# A nanobody against a Lentinula double-psi beta-barrel protein

The starting design was a 118-residue nanobody modelled against an RlpA-like double-psi beta-barrel domain-containing protein from the fungus Lentinula.

Target sequence, possibly one domain of the protein: MFMFRTSSFNLVLLATLFCVLEHVASSPNSTSTFEDSAAPAVTTACTGVSPDPPDFLEGEQIGWNAGFYAPGLGACGIVNTDTDFIVAMTHIVFDAYPGYDGVDCNPICNRPIVVTSRIVQGKSVEVTVTDDCVACGNNEIQLSPAAFEQLADESEGLIDVSWSWAN

Starting nanobody: QVQLQESGGGLVQAGGSLRLSCAASGTTGNFAAAGWYRQAPGKEREFVATINDRGITYYADSVKGRFTISRDNAKNTVYLQMNSLKPEDTAVYYCAVARNKGGSFDYWGQGTQVTVSS

Co-folded model of the target and the binder:
């Protein structure tokens, strides 16, 4: 049984979609809309990265620890998975990063770092900072599982590392 | 879904003390971290204090030595003891928790007003 009402339904769909788009398109971007609750620092995925490494934490950062976690929606507004090569930076560094205002994208977002095992010589991984680690201590990072596996077996849990800005 | 309820805010004279509480409900386990943030009128939200599930604490320089964060895991409650309060501590205080050991804060409270009069 063929229903010719599908053509009329398409016309009604277009009218309904137009009305919905008009409401979404006219959404006010007033300066006070971000006050409605304690939402995450950003609501839109951060893109790009400043080309030059910062003067902040120059050189090799020795005496750090790395664990691993299950990524999701991070502090940079990016959704990551276990197979991405990313890092959650301790909030001590993330929140103090130069030019971060607590509202807009943190300038640390999308910056690559090289993490080097201090347990096994010759093991390193390049990862992108996409998240903040609020449970981390002062000299602590949390890697995606795929990135951590480049440095150690997951049974190690927490390993001694050093890191530096990539580039 | 975790829900957070702050309490203990109010009006206090400079030099006084307040204790904020943040009770969590709807949880299935202990939090990997909890924290307090604040926002004064016309200013951006700022970090105050954090505590993780290992008991490690961190404080903003502006509150270090005056404020103490603590947690009671049996009650799923986070506290902020605020001593030697100053007019510049006037703000809405928000509590937050993280379920995941490696991520950002997942849940935020509605906030409680603290007003410090001179």
């Amino acid at each position: 049984m063929f229903m010719f009402r599908t053509s009329s339904f398409n016309l009604v769909l277009l009218a309904t979609l137009f009305c919905v788009l008009e409401h979404v398109a006219s959404s006010p971007n007033s300066t006070s809309t971000f006050e409605d609750s304690a939402a995450p620092a950003v609501t839109t995925a951060c893109t790009g990265v400043s080309p030059d490494p910062p003067d902040f934490l120059e050189g090799e950062q020795i005496g750090w620890n790395a664990g691993f976690y299950a990524p999701g929606l991070g502090a940079c507004g990016i959704v990551n998975t276990d197979t991405d090569f990313i890092v959650a930076m301790t909030h001590i560094v993330f929140d103090a990063y130069p030019g971060y205002d607590g509202v807009d994208c943190n300038p640390i977002c999308n910056r690559p770092i090289v993490v080097t095992s201090r347990i096994v010589q010759g093991k390193s991984v390049e990862v992108t900072v996409t998240d903040d680690c609020v449970a981390c201590g002062n000299n602590e990072i949390q890697l995606s599982p795929a990135a951590f596996e480049q440095l150690a077996d997951e049974s190690e849990g927490l390993i001694d590392v050093s890191w530096s800005w990539a580039n | 879904q975790v829900q957070l309820q702050e309490s203990g805010g109010g009006l206090v004279q400079a030099g006084g003390s307040l204790r904020l509480s943040c009770a969590a409900s709807g949880t299935t386990g202990n939090f990997a971290a909890a924290g307090w943030y604040r926002q004064a009128p016309g200013k951006e939200r700022e970090f105050v204090a954090t505590i993780n599930d290992r008991g490690i604490t961190y404080y903003a320089d502006s509150v270090k030595g005056r404020f103490t964060i603590s947690r009671d895991n049996a009650k799923n409650t986070v506290y902020l003891q605020m001593n030697s309060l100053k007019p510049e501590d006037t703000a809405v205080y928000y509590c937050a928790v993280a379920r995941n050991k490696g991520g950002s804060f997942d849940y935020w409270g509605q906030g409680t007003q603290v007003t410090v009069s001179s």

Numbering runs sequentially along each chain and follows no antibody scheme. All structures and binding changes were computed, not measured, and reflect how a structure prediction model judged each interface.

The nanobody's binding loops converged on target Val134 and Ala135. Ala33 of CDR1 lay against both, while Asn52 and Arg54 of CDR2 hydrogen-bonded to the Ala135 backbone. In CDR3, Phe105 rested on target Val134, and Gly103 and Ser104 made backbone hydrogen bonds with target Val134 and Asp132, respectively. Binder Phe47, Thr50 and Tyr58 gathered around His91 on a target helix.

## 1. Tyr58 to Glu

Binder Tyr58, in CDR2, lay against target His91, Ile92 and Asn138 and hydrogen-bonded to the Asn138 backbone. The predicted effect of glutamate here was weaker binding.

Glu58 only grazed target Ile92, Gly137 and Asn138, the pose shifted, and binder Arg54 lost its bond to target Ala135. A carboxylate probably suited this partly nonpolar patch poorly. The starting sequence remained the working design.

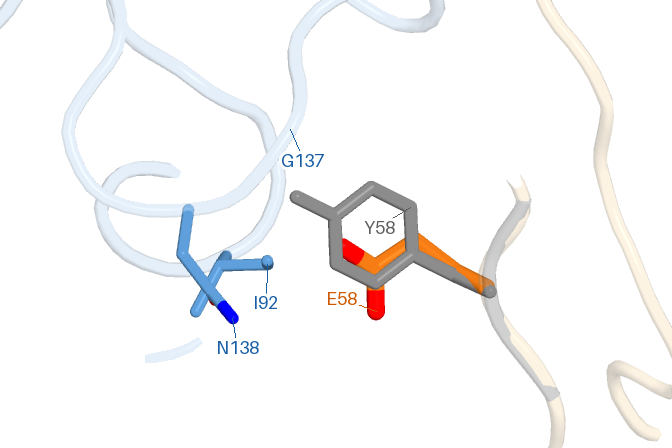
Tyr58 (gray) to Glu (orange) near target Ile92, Gly137 and Asn138 (blue), with the old binder laid onto the new pose. The close-ups each come from a single predicted structure, whose polar contacts are dashed; the text counts only contacts that most of the models share.

## 2. Ile56 to Leu

Binder Ile56, in CDR2, had no steady contact with the target. The leucine variant showed essentially no change in computed affinity and was not kept. Leu56 merely brushed target Gly137, suggesting a peripheral position.

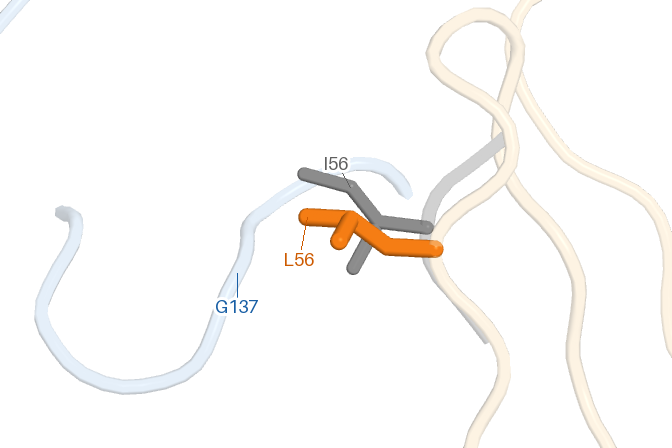
Ile56 to Leu beside target Gly137.

## 3. Gly103 to Lys

The binder was altered by placing lysine at Gly103, the CDR3 residue paired with the backbone of target Val134. Its predicted grip loosened greatly, and the substitution was dropped.

The variant could not be placed with confidence. Backbone pairing at such close range may have left no room for a long side chain.

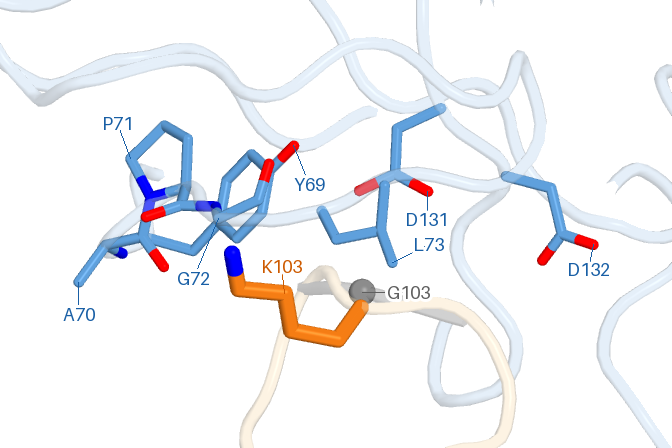
Gly103 to Lys, laid onto the earlier pose, near target Tyr69 through Leu73, Asp131 and Asp132.

## 4. Gly102 to Leu

Binder Gly102, in CDR3, lightly touched target Tyr69, Ala88, Asp131, Asp132, Cys133 and Gln142. With leucine in its place, predicted binding went down sharply.

No reliable pose emerged, and glycine stayed. Leucine may have reached too far for the space these residues enclosed.

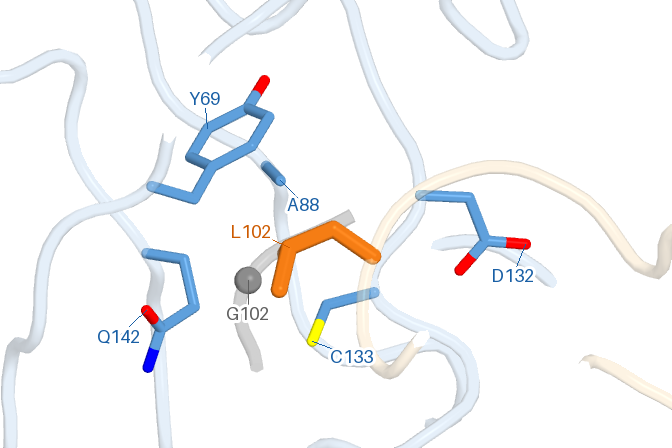
Gly102 to Leu among target Tyr69, Ala88, Asp132, Cys133 and Gln142.

## 5. Tyr107 to Lys

Binder Tyr107, at the end of CDR3, made no lasting target contact. Introducing lysine raised the predicted affinity, and Lys107 entered the working design.

It formed a salt bridge with target Asp36, while binder Trp108 left target Ala38. Giving an idle position a complementary charge plausibly outweighed that loss.

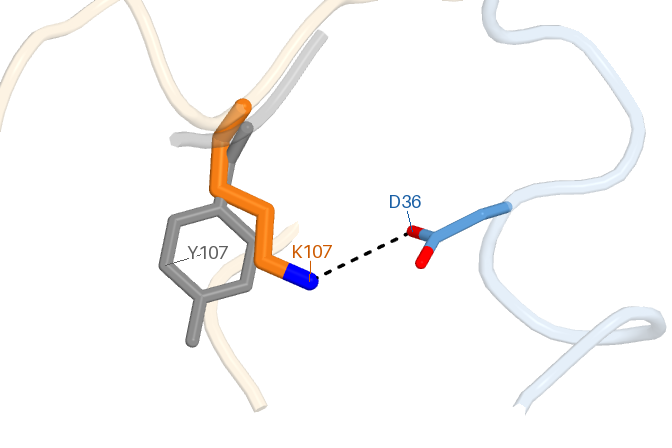
Tyr107 to Lys beside target Asp36.

## 6. Gly102 to Val

In the Lys107 design, binder Gly102 skimmed target Tyr69, Ala88, Asp132, Cys133 and Gln142. The expected effect of valine was weaker binding, and the working design stood.

Val102 pressed against target Tyr69, Cys133 and Gln142, and in a shifted pose binder Lys101 gained backbone bonds with target Val134 and Ala135. However, binder Asn100 and Ser104 lost their bonds to target Ala70 and Asp132, and binder Arg45 left target Pro40. Accommodating valine apparently cost more here than it returned.

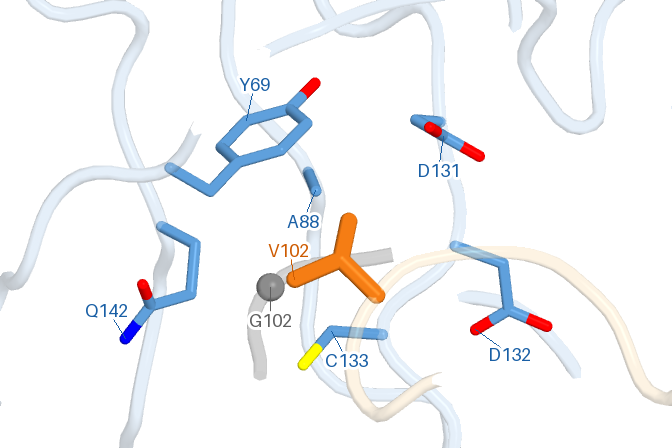
Gly102 to Val among target Tyr69, Ala88, Asp131 through Cys133, and Gln142.

## 7. Lys101 to Arg

Binder Lys101, in CDR3, hydrogen-bonded to the backbone of target Phe68. The arginine variant registered a loss in predicted affinity and was set aside.

Arg101 only brushed target Cys133 and Ala135. The pose moved, breaking the bonds from binder Thr50 to target His91 and from binder Asn100 to target Ala70. Despite its equal charge, the broader guanidinium group probably could not sit where lysine's amine had.

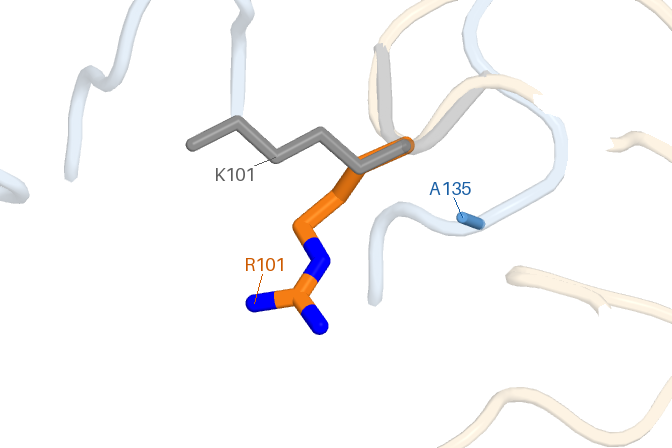
Lys101 to Arg near target Ala135, with the old binder laid onto the new pose.

## 8. Gly102 to Asn

Asparagine replaced binder Gly102, which still sat loosely against target Tyr69, Ala88, Asp132, Cys133 and Gln142. The modelled grip became far looser, so glycine was retained.

There was no trustworthy pose to explain the result. One possibility was that the amide entered a confined space without suitable hydrogen-bond partners.

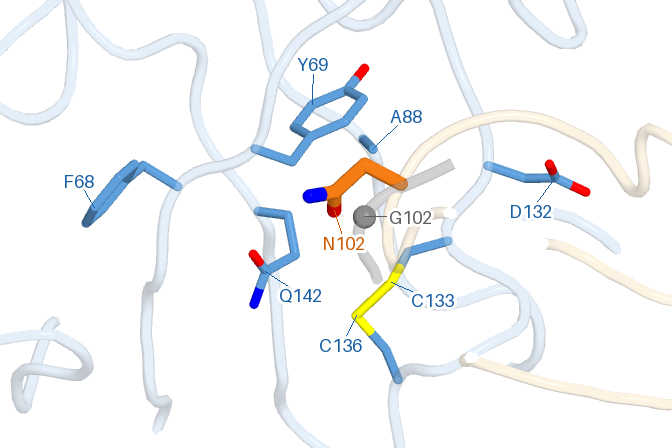
Gly102 to Asn, laid onto the earlier pose, amid target residues including Tyr69, Ala88, Cys133 and Gln142.

## 9. Tyr58 to Thr

In the working design, binder Tyr58 rested on target His91 and Ile92. When threonine was substituted, predicted binding went up, and Thr58 was carried forward with Lys107.

Thr58 hydrogen-bonded to target His91 and fitted against Ile92 and Gly137. The binder resettled, giving up the packing of its Ala33, Arg45 and Thr50 on target Val134, Pro40 and His91, respectively. A compact, neutral side chain bearing both hydroxyl and methyl groups probably matched this mixed surface better than tyrosine's ring or glutamate's charge.

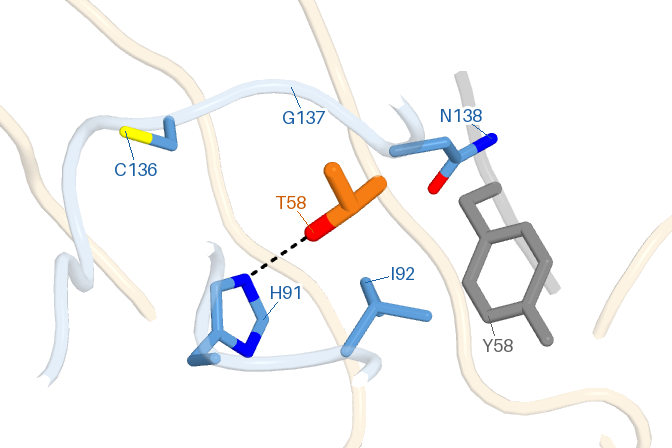
Tyr58 to Thr beside target His91, Ile92 and Cys136 through Asn138.

## 10. Gly102 to His

With Thr58 present, binder Gly102 made glancing contact with target Tyr69 and Asp131 through Cys133. The computed effect of histidine was much weaker binding, and it was not adopted.

His102 leaned on target Tyr69 and Gln142, and the shifted pose added contacts, including a bond from binder Tyr37 to target Asp95. Binder Gly103, however, lost its backbone bond with target Val134. The ring may have pried the paired backbones apart.

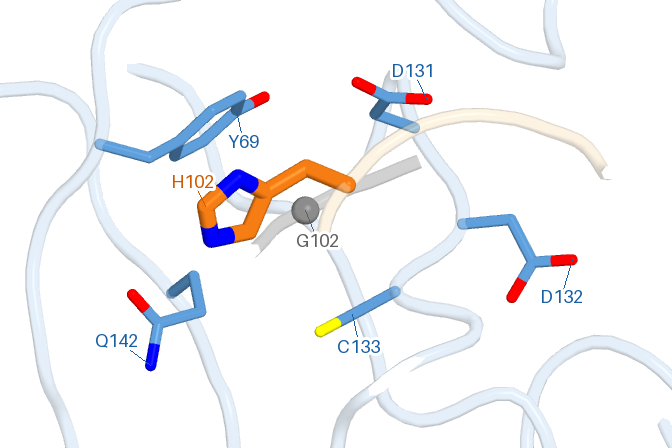
Gly102 to His among target Tyr69, Asp131 through Cys133, and Gln142.

## 11. Ala33 to Ile

Binder Ala33, in CDR1, sat against target Ala135. The isoleucine variant showed a large loss in predicted affinity and was discarded.

Its placement on the target was uncertain. Alanine's methyl group probably filled a gap too narrow for a larger, branched side chain.

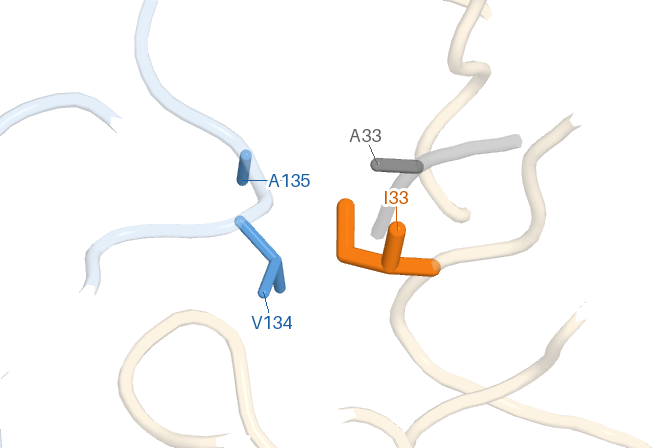
Ala33 to Ile beside target Val134 and Ala135.

## 12. Gly102 to Val alongside Thr58

The binder again received valine at Gly102, which lay lightly against target Tyr69 and Asp131 through Cys133. Its predicted grip tightened, and Val102 joined the working design.

Val102 nestled against target Tyr69, Ala88, Asp131 and Gln142. As the pose adjusted, binder Ala33 regained target Val134 and binder Lys101 hydrogen-bonded to target Gln142. Only Thr58 distinguished this sequence from variant 6, so valine's effect depended on position 58. Threonine had plausibly repositioned the binder enough to admit a short, branched side chain, though not histidine's ring.

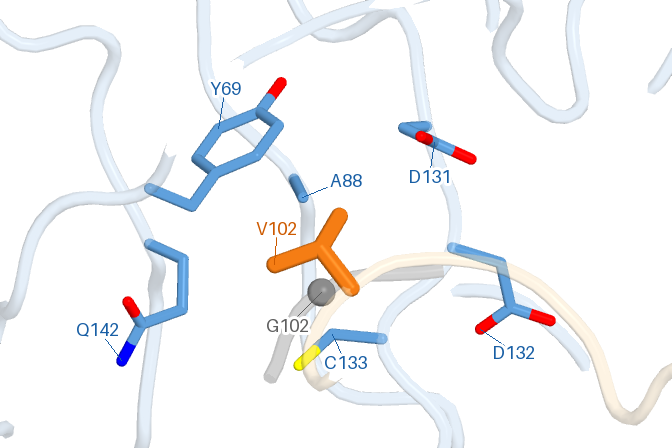
Gly102 to Val among target Tyr69, Ala88, Asp131, Asp132, Cys133 and Gln142.

## 13. Ile56 to Leu alongside Thr58 and Val102

Binder Ile56 now just reached target Gly137. With leucine substituted, predicted binding stayed about level, and isoleucine was kept.

Leu56 touched Gly137 just as faintly. In an altered pose, binder Tyr37 bonded to target Asp95 and binder Arg45 to the target's own Gly102, while binder Arg54 lost its salt bridge and Lys101 its hydrogen bonds. These exchanges may have roughly cancelled.

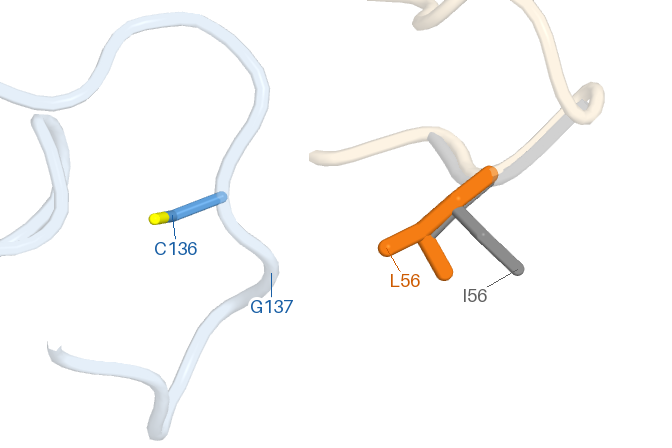
Ile56 to Leu near target Cys136 and Gly137, with the old binder laid onto the new pose.

## 14. Arg54 to Val

Binder Arg54, in CDR2, formed a salt bridge with target Glu140. Introducing valine left the predicted affinity about the same, and the working design was unchanged.

Val54 found no steady partner. With a shift in pose, binder Lys101 traded target Phe68 and Gln142 for Cys133 and Val134, binder Tyr37 bonded to target Asp95, and binder Val102 left target Ala88. The salt bridge seemed dispensable, perhaps because other contacts compensated.

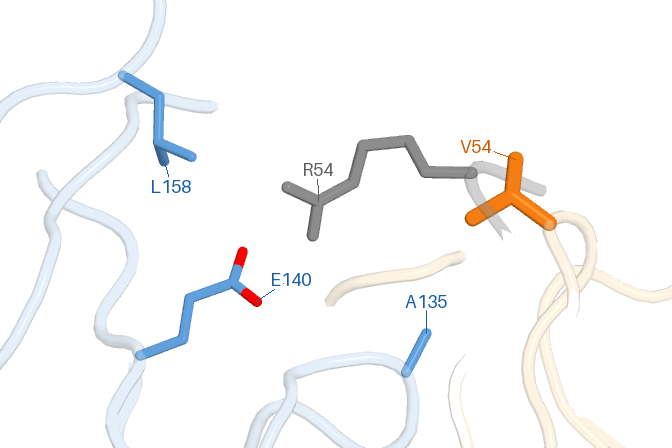
Arg54 to Val near target Ala135, Glu140 and Leu158.

## 15. Lys101 to Arg alongside Thr58 and Val102

Binder Lys101 hydrogen-bonded to target Gln142 and the Phe68 backbone. Arginine was predicted to make binding neither appreciably stronger nor weaker, and lysine stayed.

Arg101 instead lay against target Ala135, bonding backbone to backbone. Binder Tyr37, Thr58 and Trp108 gained contacts as the pose moved, while Arg54 lost its salt bridge and Val102 some packing. Arginine again failed to reproduce lysine's bonds, but here the gains apparently made up the difference.

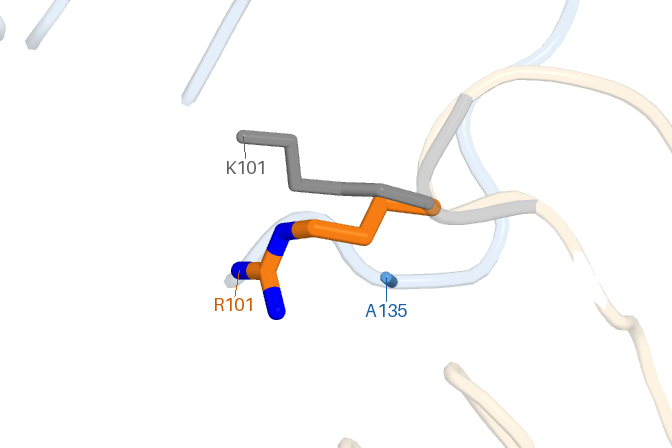
Lys101 to Arg beside target Ala135, with the old binder laid onto the new pose.

## What the target wants from a binder

The best design was variant 12, combining Tyr58 to Thr, Gly102 to Val and Tyr107 to Lys. Its interface was modelled with confidence, and its predicted binding was far better than at the start.

Final nanobody: QVQLQESGGGLVQAGGSLRLSCAASGTTGNFAAAGWYRQAPGKEREFVATINDRGITTYADSVKGRFTISRDNAKNTVYLQMNSLKPEDTAVYYCAVARNKVGSFDKWGQGTQVTVSS

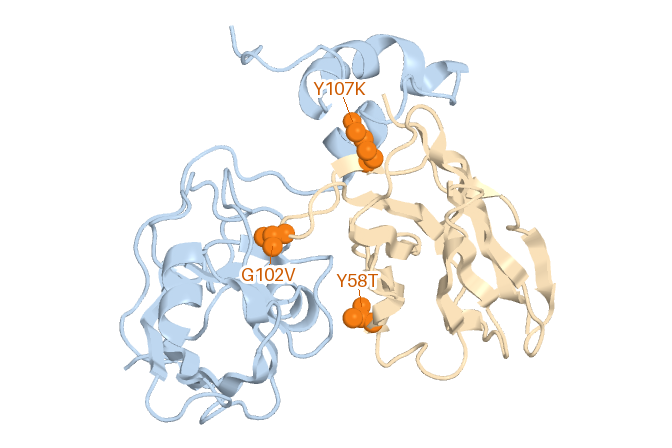
The final complex, with the target pale blue, the binder pale orange and the substituted side chains as orange spheres.

The predictions favored a close fit around target Asp132 through Ala135. On the binder, this meant a small Ala33, a hydrogen-bonding Asn52, an aromatic Phe105, and Gly103 for backbone pairing. Target His91 and Ile92 suited binder Phe47 and the compact, hydroxyl-bearing Thr50 and Thr58. With Thr58 in place, binder Val102 was preferred between target Tyr69 and Gln142, with Lys101 bonding alongside it.

Framework residues Arg45, Tyr94 and Trp108 covered target Phe34. Lysine was favored over tyrosine at binder position 107, although its salt bridge was not among the final contacts. Binder positions 54 and 56 tolerated the substitutions tried.

The predictions argued against glutamate at binder position 58, isoleucine at 33, lysine at 103, and leucine, asparagine or histidine at 102, while arginine at 101 was neutral at best. They also favored retesting a substitution after the pose has moved, since the same valine weakened modelled binding in one setting and strengthened it in another.